The target was an antibiotic biosynthesis monooxygenase from Micrococcaceae, possibly a single domain of the protein: MILEHARFTIHPGQEQAFEDAYQRLRGTLLQAPGCRSAQLHRSAEHEGVYLLWVGWDTVAHHTDHFPETDQGKEVIATFAPFLAGADVNHFDAEPL

The starting binder was a nanobody (VHH) of 120 residues: QVKLQQSGGGLVQPGGSLRLSCAASESIDGVHVMGWYRQAPGNQRELVATITRDGTAMYADSVKGRFTISRDNAKNTVYLQMNNLEPGDTAVYYCNLRIFDANFGFEDYWGQGTQVTVSS

This is the structural model for those sequences.
């Protein structure tokens, strides 16, 4: 079990449209093979900064398989134009 | 690698119009966004407009209703029609191509910039 930690910076003025796009796509993302959870959070400090946490069975389900699925292609293409920046990392889901 | 060739720009009076063009040296497969940024002296480069491969456009609030981005996929070219120009639109305008990977990493390609000056 892996947590994807995606920190997104959204183009100024596009924040509501991005949130609306996420709400429409959350179901699609959750249907991707190996995807177990998805949560989007606004930054408390910085307008236009978001954290997306996605649970995956393995890193390969996200990095290798997801881009080749219909779900992955739709999610990536939909989010891409909103992004001024992104920082994506993976962590073990099991806490120390 | 992909090169971006800009054309257009210049000096206009307030209320005037200009059209910028940007041609990519090849067609781009995969997820990408093309667009225009601008930079005035002493400021950071800021987004003006973007357009997706399928023609979905986004605009900075400061240019909505005055600027129109469009795209000709057969020519690998994007256009920025700028109407009702104001002195605050004075800047160097840069064409951008952003190509995304599966992890939302991206690689930017930039045109060399063109000066737009709005002065009475």
């Amino acid at each position: 079990m892996i947590l994807e930690h995606a920190r997104f910076t959204i183009h100024p003025g596009q924040e509501q449209a991005f949130e609306d796009a996420y709400q429409r796509l959350r179901g699609t993302l959750l249907q991707a093979p190996g995807c177990r959870s998805a949560q989007l959070h606004r930054s408390a400090e910085h307008e236009g900064v978001y954290l997306l946490w996605v649970g995956w069975d393995t890193v390969a389900h996200h990095t290798d398989h997801f881009p080749e699925t219909d779900q992955g292609k739709e999610v990536i293409a939909t989010f891409a134009p909103f992004l001024a920046g992104a920082d994506v990392n993976h962590f073990d889901a099991e806490p120390l | 690698q992909v090169k971006l060739q800009q054309s257009g720009g210049g000096l206009v009076q307030p209320g005037g119009s200009l059209r910028l063009s940007c041609a990519a040296s090849e067609s781009i497969d995969g997820v990408h966004v093309m667009g225009w940024y601008r930079q005035a002296p002493g400021n950071q480069r800021e987004l003006v407009a973007t357009i997706t491969r399928d023609g979905t456009a986004m605009y900075a609030d400061s240019v909505k209703g005055r600027f129109t981005i469009s795209r000709d996929n057969a020519k690998n070219t994007v256009y920025l029609q700028m109407n009702n120009l104001e002195p605050g639109d004075t800047a160097v305008y840069y064409c951008n191509l952003r190509i995304f990977d599966a992890n939302f990493g991206f690689e930017d390609y930039w045109g060399q910039g063109t000066q737009v000056t709005v002065s009475s």

Residues are numbered sequentially along each chain, not by an antibody scheme. Every structure below, and every rise, fall or lack of change in binding, was estimated by computation and not measured.

The site centred on a largely nonpolar helical stretch of the target, from Ile76 to Phe82. Binder Val31 and Val33 in CDR1 lay along it, and Thr52 and Met58 in CDR2 covered its end near target Pro81. CDR3 reached across to the neighbouring strands, placing binder Phe104 among target Phe8, Ile76, Phe79 and Leu83. Each candidate carried one or more substitutions in the binder and was compared with the parent, meaning the best design up to that point.

The first candidate, Ala102Pro in CDR3, was predicted to bind far worse. The alanine had rested against target Pro67, but with proline no reliable complex could be modelled. Proline restricts the backbone and lacks an amide hydrogen, so it may have disfavoured the loop shape needed here.

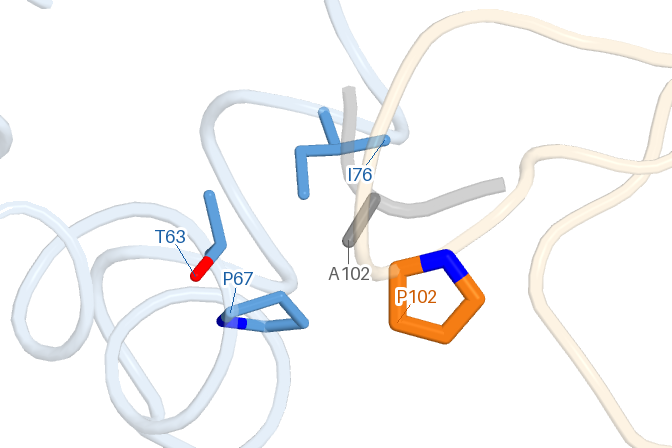
Ala102Pro near target Thr63, Pro67 and Ile76, with the old side chain gray, the new one orange and the target's residues blue. In every panel, a dashed line is a polar contact in that particular model; the text goes by what most predictions agree on, which may be fewer bonds.

Val33Phe/Arg98Tyr/Phe106Ile ranked far worse and likewise gave no dependable pose. In the parent, Val33 lay against target Ala80 and Pro81, Arg98 hydrogen-bonded to the backbone of target Leu83 and Ala84, and Phe106 covered target Gly85. A ring at 33 may have crowded the helix, but the three effects could not be separated.

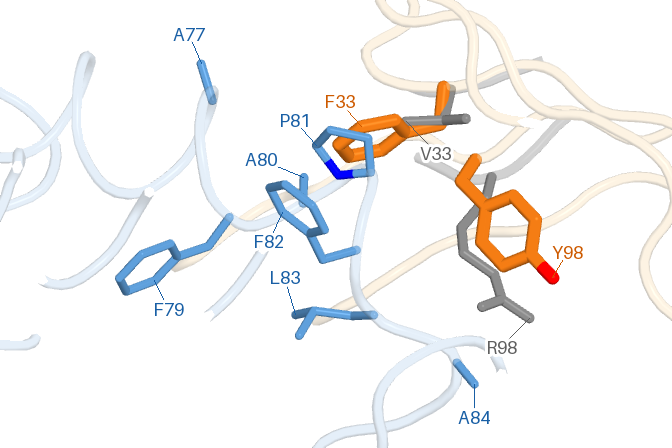
Val33Phe and Arg98Tyr, laid onto the parent's pose, beside target Ala80, Pro81, Leu83 and Ala84.

With Val33Met/Phe100Ser/Ala102Ile, computed binding went down sharply, and the binder's placement was uncertain. Two small side chains facing the target had grown, while the ring that met target Ala80 and Leu83 had become a small polar group. Either crowding or lost nonpolar contact could have been responsible.

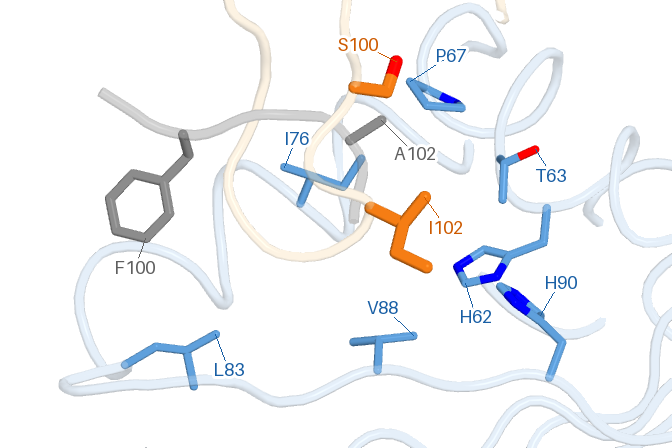
Ala102Ile and Phe100Ser near target His62, Pro67, Ile76 and Leu83.

Tyr59Phe/Phe100Pro/Asp101Glu ranked about the same, and the parent was kept. Binder residue 59 bonded to target Gln14 through its backbone, so the bond survived removal of the hydroxyl. Pro100 held target Ala80 but not Leu83, and Glu101, like the aspartate, only grazed target Ile76. New contacts, including binder Phe104 with target Val75, may have offset the losses.

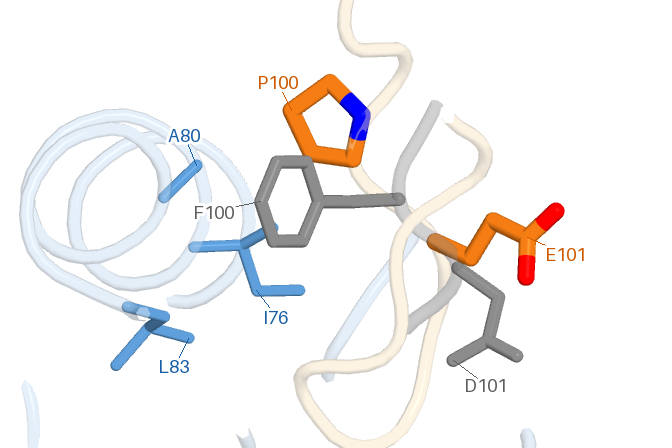
Phe100Pro and Asp101Glu with target Ile76, Ala80 and Leu83.

Asp108Glu was predicted to bind better and became the parent. Neither acid made lasting contact with the target. Elsewhere in CDR3, the backbone of Ala102 gained a hydrogen bond to target His62 and Phe106 left target Gly85, which suggested an indirect effect on the loop.

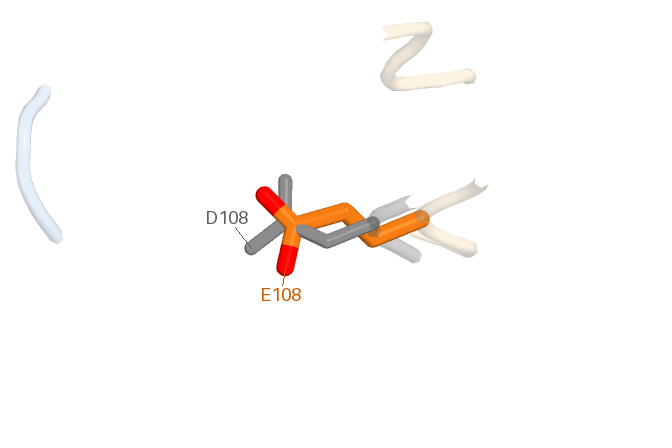
Asp108Glu, with no target residue close enough to be drawn.

Computed binding went down steeply for Arg98Lys/Asn103Thr/Phe104Gly. Lys98 lost the arginine's bond to the backbone of target Leu83, while Thr103 kept the contact with target Val88. Glycine left nothing to fill the hydrophobic pocket of target Phe8, Ile76, Phe79 and Leu83. That vacancy was the likeliest cause, although it was not tested alone.

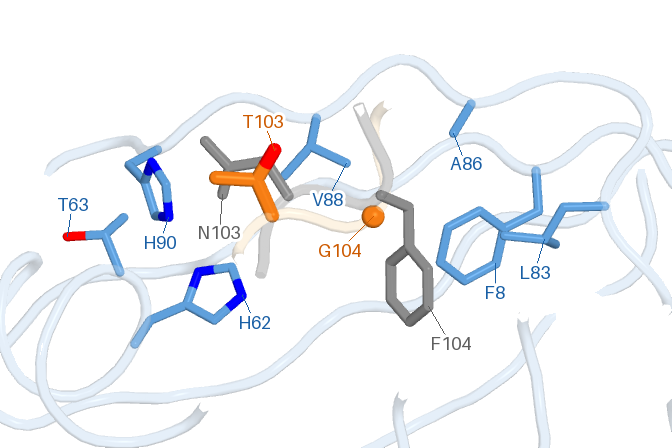
Phe104Gly and Asn103Thr near target Phe8, Leu83, Ala86 and Val88.

Val31Phe, in CDR1, ranked far worse. Valine had touched target Ile76 and Ala77, whereas the ring lay on Ala77 and Ala80. Binder Val33 lost target Ala80, and binder Thr52 lost target Pro81, as though the bulky ring had displaced its neighbours from the helix.

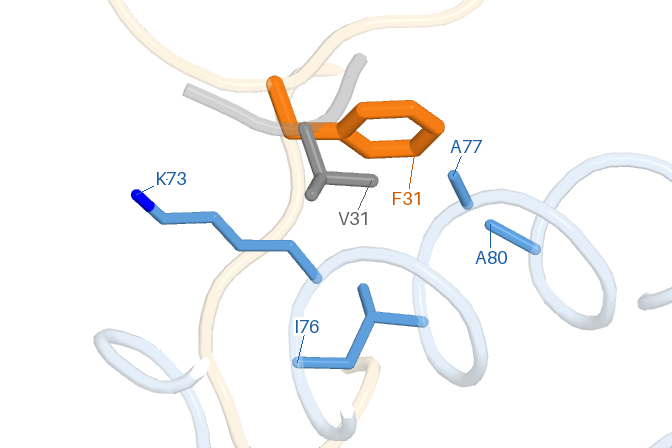
Val31Phe beside target Lys73, Ile76, Ala77 and Ala80.

Val31Ile was predicted to bind better and was carried forward. Isoleucine kept target Ile76 and Ala77 and also reached Lys73. It shares valine's branched shape, and its extra carbon apparently extended the packing without disturbing nearby residues.

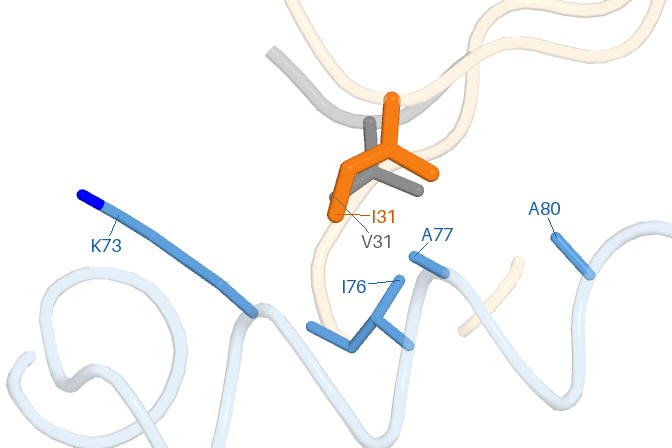
Val31Ile beside target Lys73, Ile76, Ala77 and Ala80.

For Gly105Arg, computed binding went down. Neither residue engaged the target consistently at this CDR3 position. Binder Thr52 lost target Pro81 while binder Ala102 and Phe104 picked up contacts, so the interface offered no clear explanation.

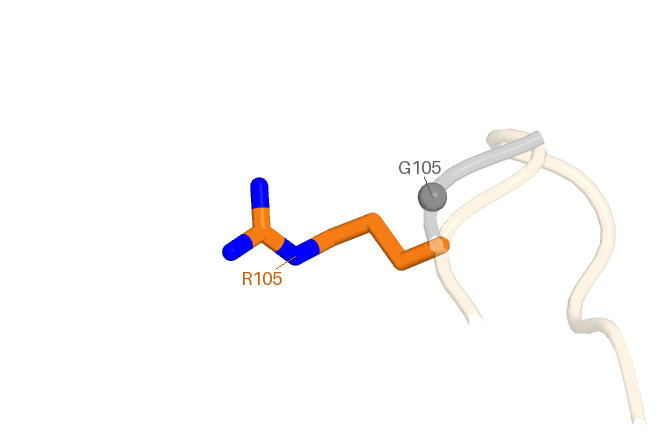
Gly105Arg, with no target residue near enough to be shown.

Val33Phe/Phe100Trp/Phe104Met ranked far worse, with no trustworthy model of the complex. It enlarged both Val33 and Phe100, which had flanked target Ala80, and put a flexible chain in place of the ring in the Phe8 pocket. Crowding was plausible, but no single substitution could be blamed.

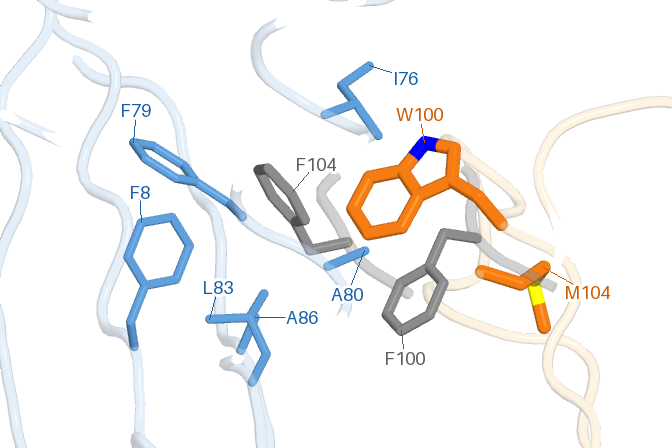
Phe104Met and Phe100Trp, laid onto the parent's pose, among target Phe8, Ile76, Phe79, Ala80 and Leu83.

Ala102Gly/Phe104Tyr/Gly105Arg was predicted to bind better and became the parent. Tyr104 preserved the aromatic packing in the pocket, Gly102 only brushed target Pro67, and Arg105 now hydrogen-bonded to the backbone of target Val88. Since arginine alone had ranked worse, its value seemed to depend on its neighbours. Perhaps glycine at 102 let the loop settle differently.

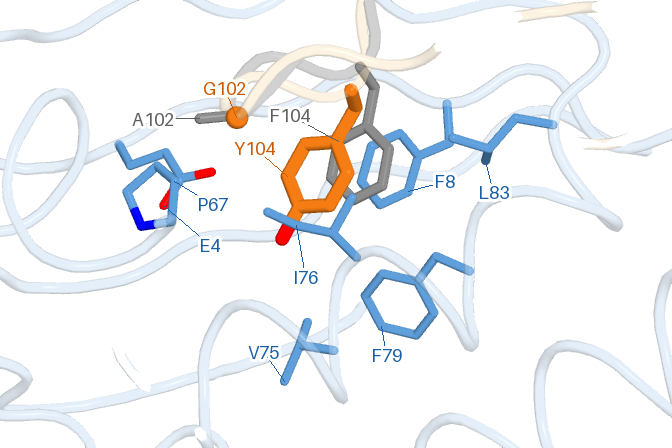
Phe104Tyr and Ala102Gly near target Glu4, Phe8, Pro67, Ile76 and Phe79.

Asn103Thr left computed binding essentially unchanged and was not adopted. Threonine sat against target His62 and Thr63, which asparagine had only skimmed, but the closer contact brought no evident benefit.

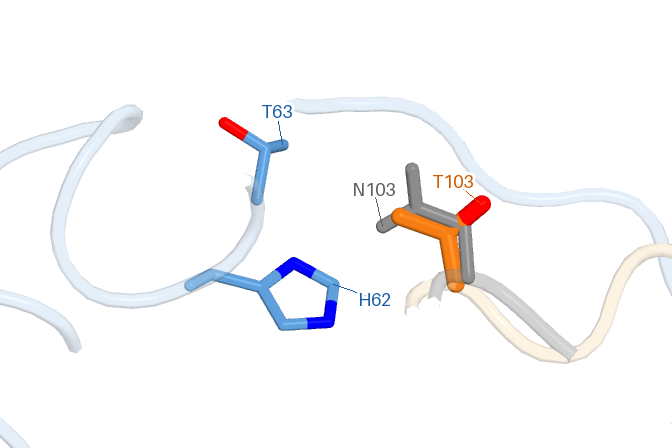
Asn103Thr with target His62 and Thr63.

Ile31Met/Met58Thr/Asn103Val was predicted to bind far worse. Met31 kept target Ala77 but lost Ile76. In CDR2, Met58 had spanned target Gln14, Pro81 and Phe82, a patch that the shorter threonine hardly reached. Val103 settled against target His62, but the losses along the helix probably outweighed this.

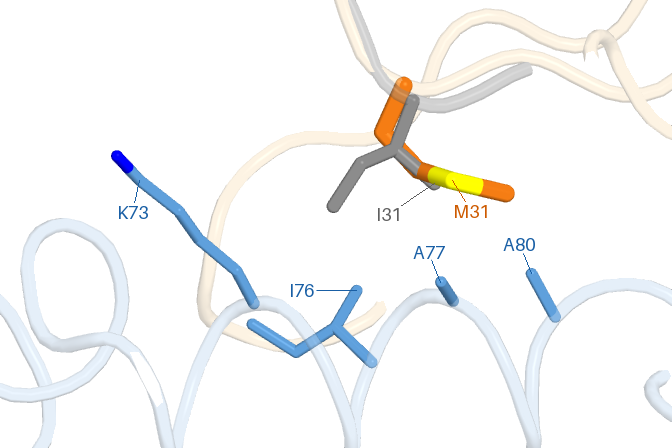
Ile31Met beside target Lys73, Ile76, Ala77 and Ala80.

Val33Asn/Gly102Ala/Arg105Lys ranked far worse, and the binder shifted on the target. Asn33 left target Ala80 and Pro81 to hydrogen-bond with the backbone of Ala77. Ala102 gained contacts around target His62, but Lys105 did not keep the bond to target Val88. Binder Leu47, Thr52 and Tyr59 also lost their partners, so the new contacts seemed a poor exchange for the original fit.

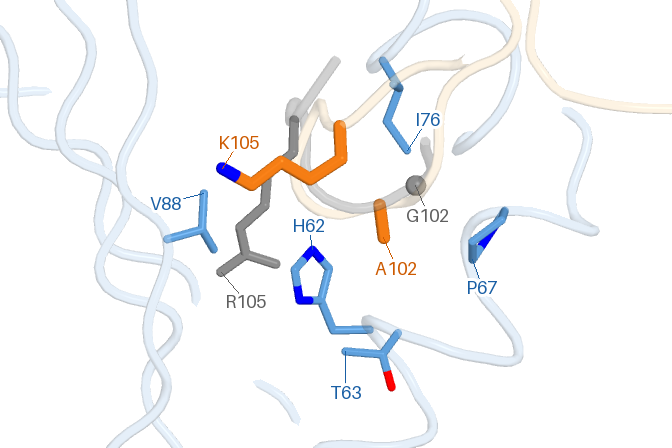
Gly102Ala and Arg105Lys near target His62, Thr63, Pro67 and Val88.

Computed binding went up with Ala57Thr/Arg98Lys/Asn103Thr, which became the parent. Residue 57 in CDR2 had no stable target contact before or after, and Lys98 gave up the bond to the backbone of target Leu83. Thr103 met target Thr63, and binder framework Tyr37 gained target His11. Asn103Thr alone had been neutral, so the gain probably involved the other substitutions, though the contacts did not show how.

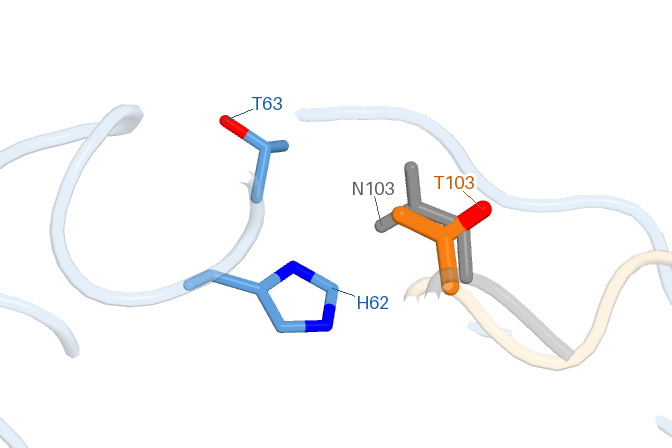
Asn103Thr beside target His62 and Thr63.

Met58Ile/Thr103Leu/Arg105Asn ranked worse. Ile58 covered the same patch as methionine, and Leu103 spread onto target His62 and Pro67. Asn105, however, was shorter than arginine and did not bond to the backbone of target Val88. That loss may have mattered, as may the added bulk at 103.

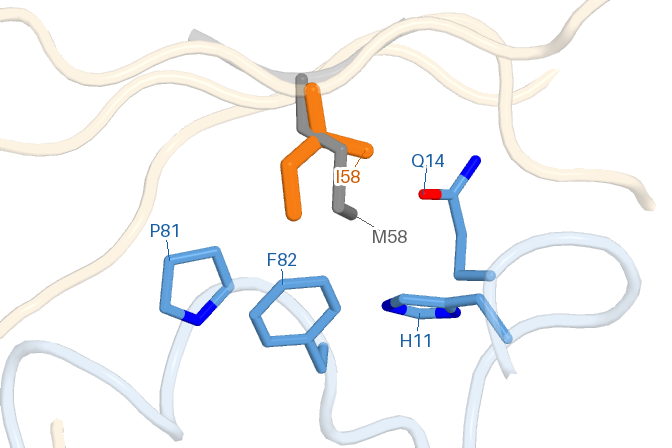
Met58Ile with target His11, Gln14, Pro81 and Phe82.

Thr103Tyr was predicted to bind worse. The tyrosine lay across target His62, Thr63 and Pro67 and hydrogen-bonded to the backbone of Thr63, yet binder Thr52 lost target Pro81. A large residue at this edge may have improved local contact at the expense of the overall fit.

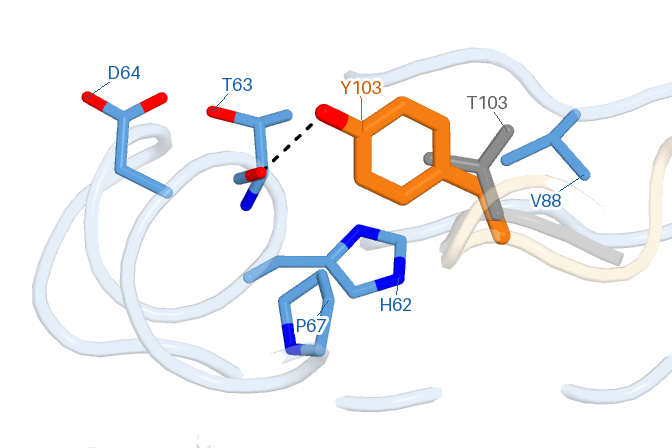
Thr103Tyr near target His62, Thr63, Asp64 and Pro67.

With Phe100Tyr, computed binding went down markedly. Phenylalanine had rested on target Ala80 and Leu83, but tyrosine left both and only grazed Ile76. The added hydroxyl probably suited this nonpolar spot poorly, whereas the compact, nonpolar proline had been tolerated in an earlier combination.

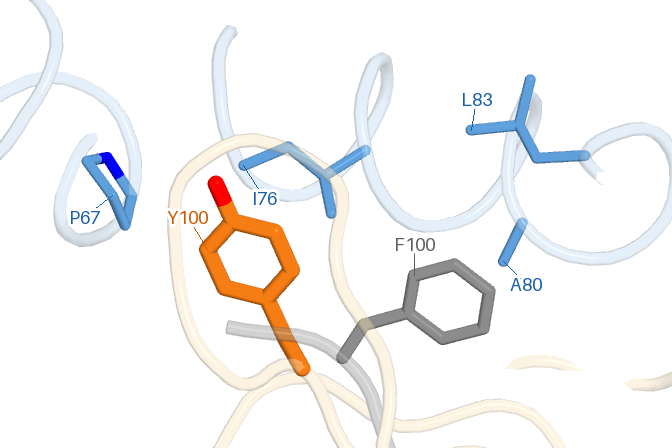
Phe100Tyr near target Pro67, Ile76, Ala80 and Leu83.

Ile31Leu/Asp101Asn/Phe106Ser ranked worse. Leu31 kept target Ile76 and Ala77 and added Ala80, while Asn101 lost an already marginal contact. Ser106 no longer covered target Ala84 and Gly85, and binder Phe100 lost target Leu83. Removing the ring from that flat stretch of strand was a plausible, but unisolated, cause.

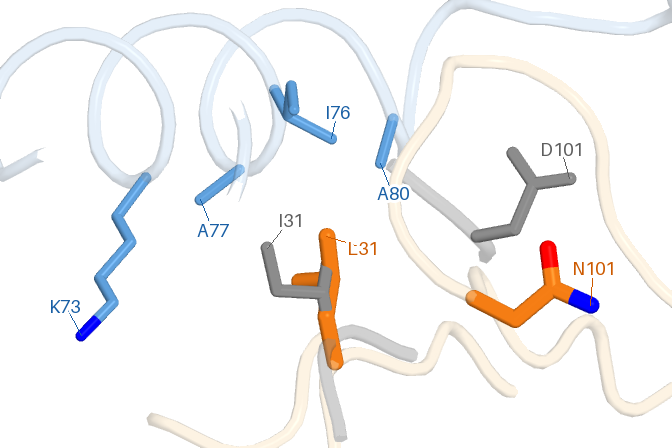
Ile31Leu and Asp101Asn near target Lys73, Ile76, Ala77 and Ala80.

The best design overall therefore carried Val31Ile/Ala57Thr/Arg98Lys/Ala102Gly/Asn103Thr/Phe104Tyr/Gly105Arg/Asp108Glu. It was predicted to bind far better than the starting nanobody, and its interface was modelled with confidence.

Its sequence was: QVKLQQSGGGLVQPGGSLRLSCAASESIDGIHVMGWYRQAPGNQRELVATITRDGTTMYADSVKGRFTISRDNAKNTVYLQMNNLEPGDTAVYYCNLKIFDGTYRFEEYWGQGTQVTVSS

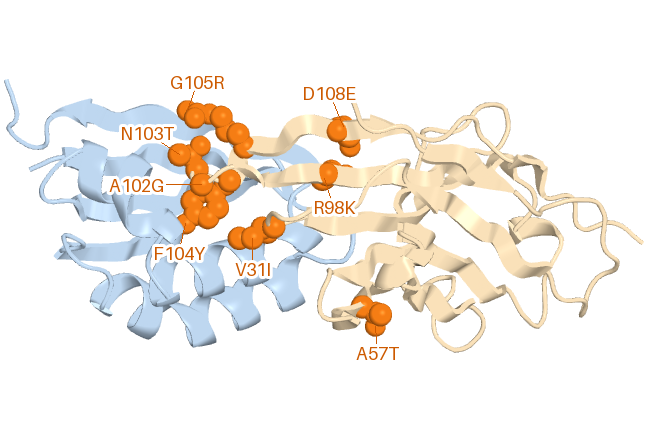
The whole final complex, with the target pale blue, the binder pale orange and the side chains that differ from the start as orange spheres.

Against this target, the predictions favored close nonpolar packing along the helix from Ile76 to Phe82. Binder position 31 did best with isoleucine, against target Ile76 and Ala77. Position 33 kept valine on target Ala80 and Pro81, and every replacement came in a combination that ranked far worse. At the end of the helix, binder Thr52 met target Pro81, and methionine at 58 reached target Gln14, Pro81 and Phe82. The backbone of binder residue 59 bonded to target Gln14, and framework Tyr37 and Leu47 held target His11.

In CDR3, the predictions favored phenylalanine at 100 over target Ala80 and Leu83, an aromatic ring at 104 against target Phe8, Val75, Ile76 and Phe79, and phenylalanine at 106 over target Ala84 and Gly85. Small residues suited 102 and 103. Arginine at 105 reached the backbone of target Val88, but only once Gly102 and Tyr104 had been introduced with it. Glutamate was preferred to aspartate at 108 despite making no steady contact.

The predictions argued against phenylalanine at 31, tyrosine at 100 or 103, and proline at 102. Less directly, they also argued against enlarging residue 33, shortening residue 58, or removing the rings at 104 and 106.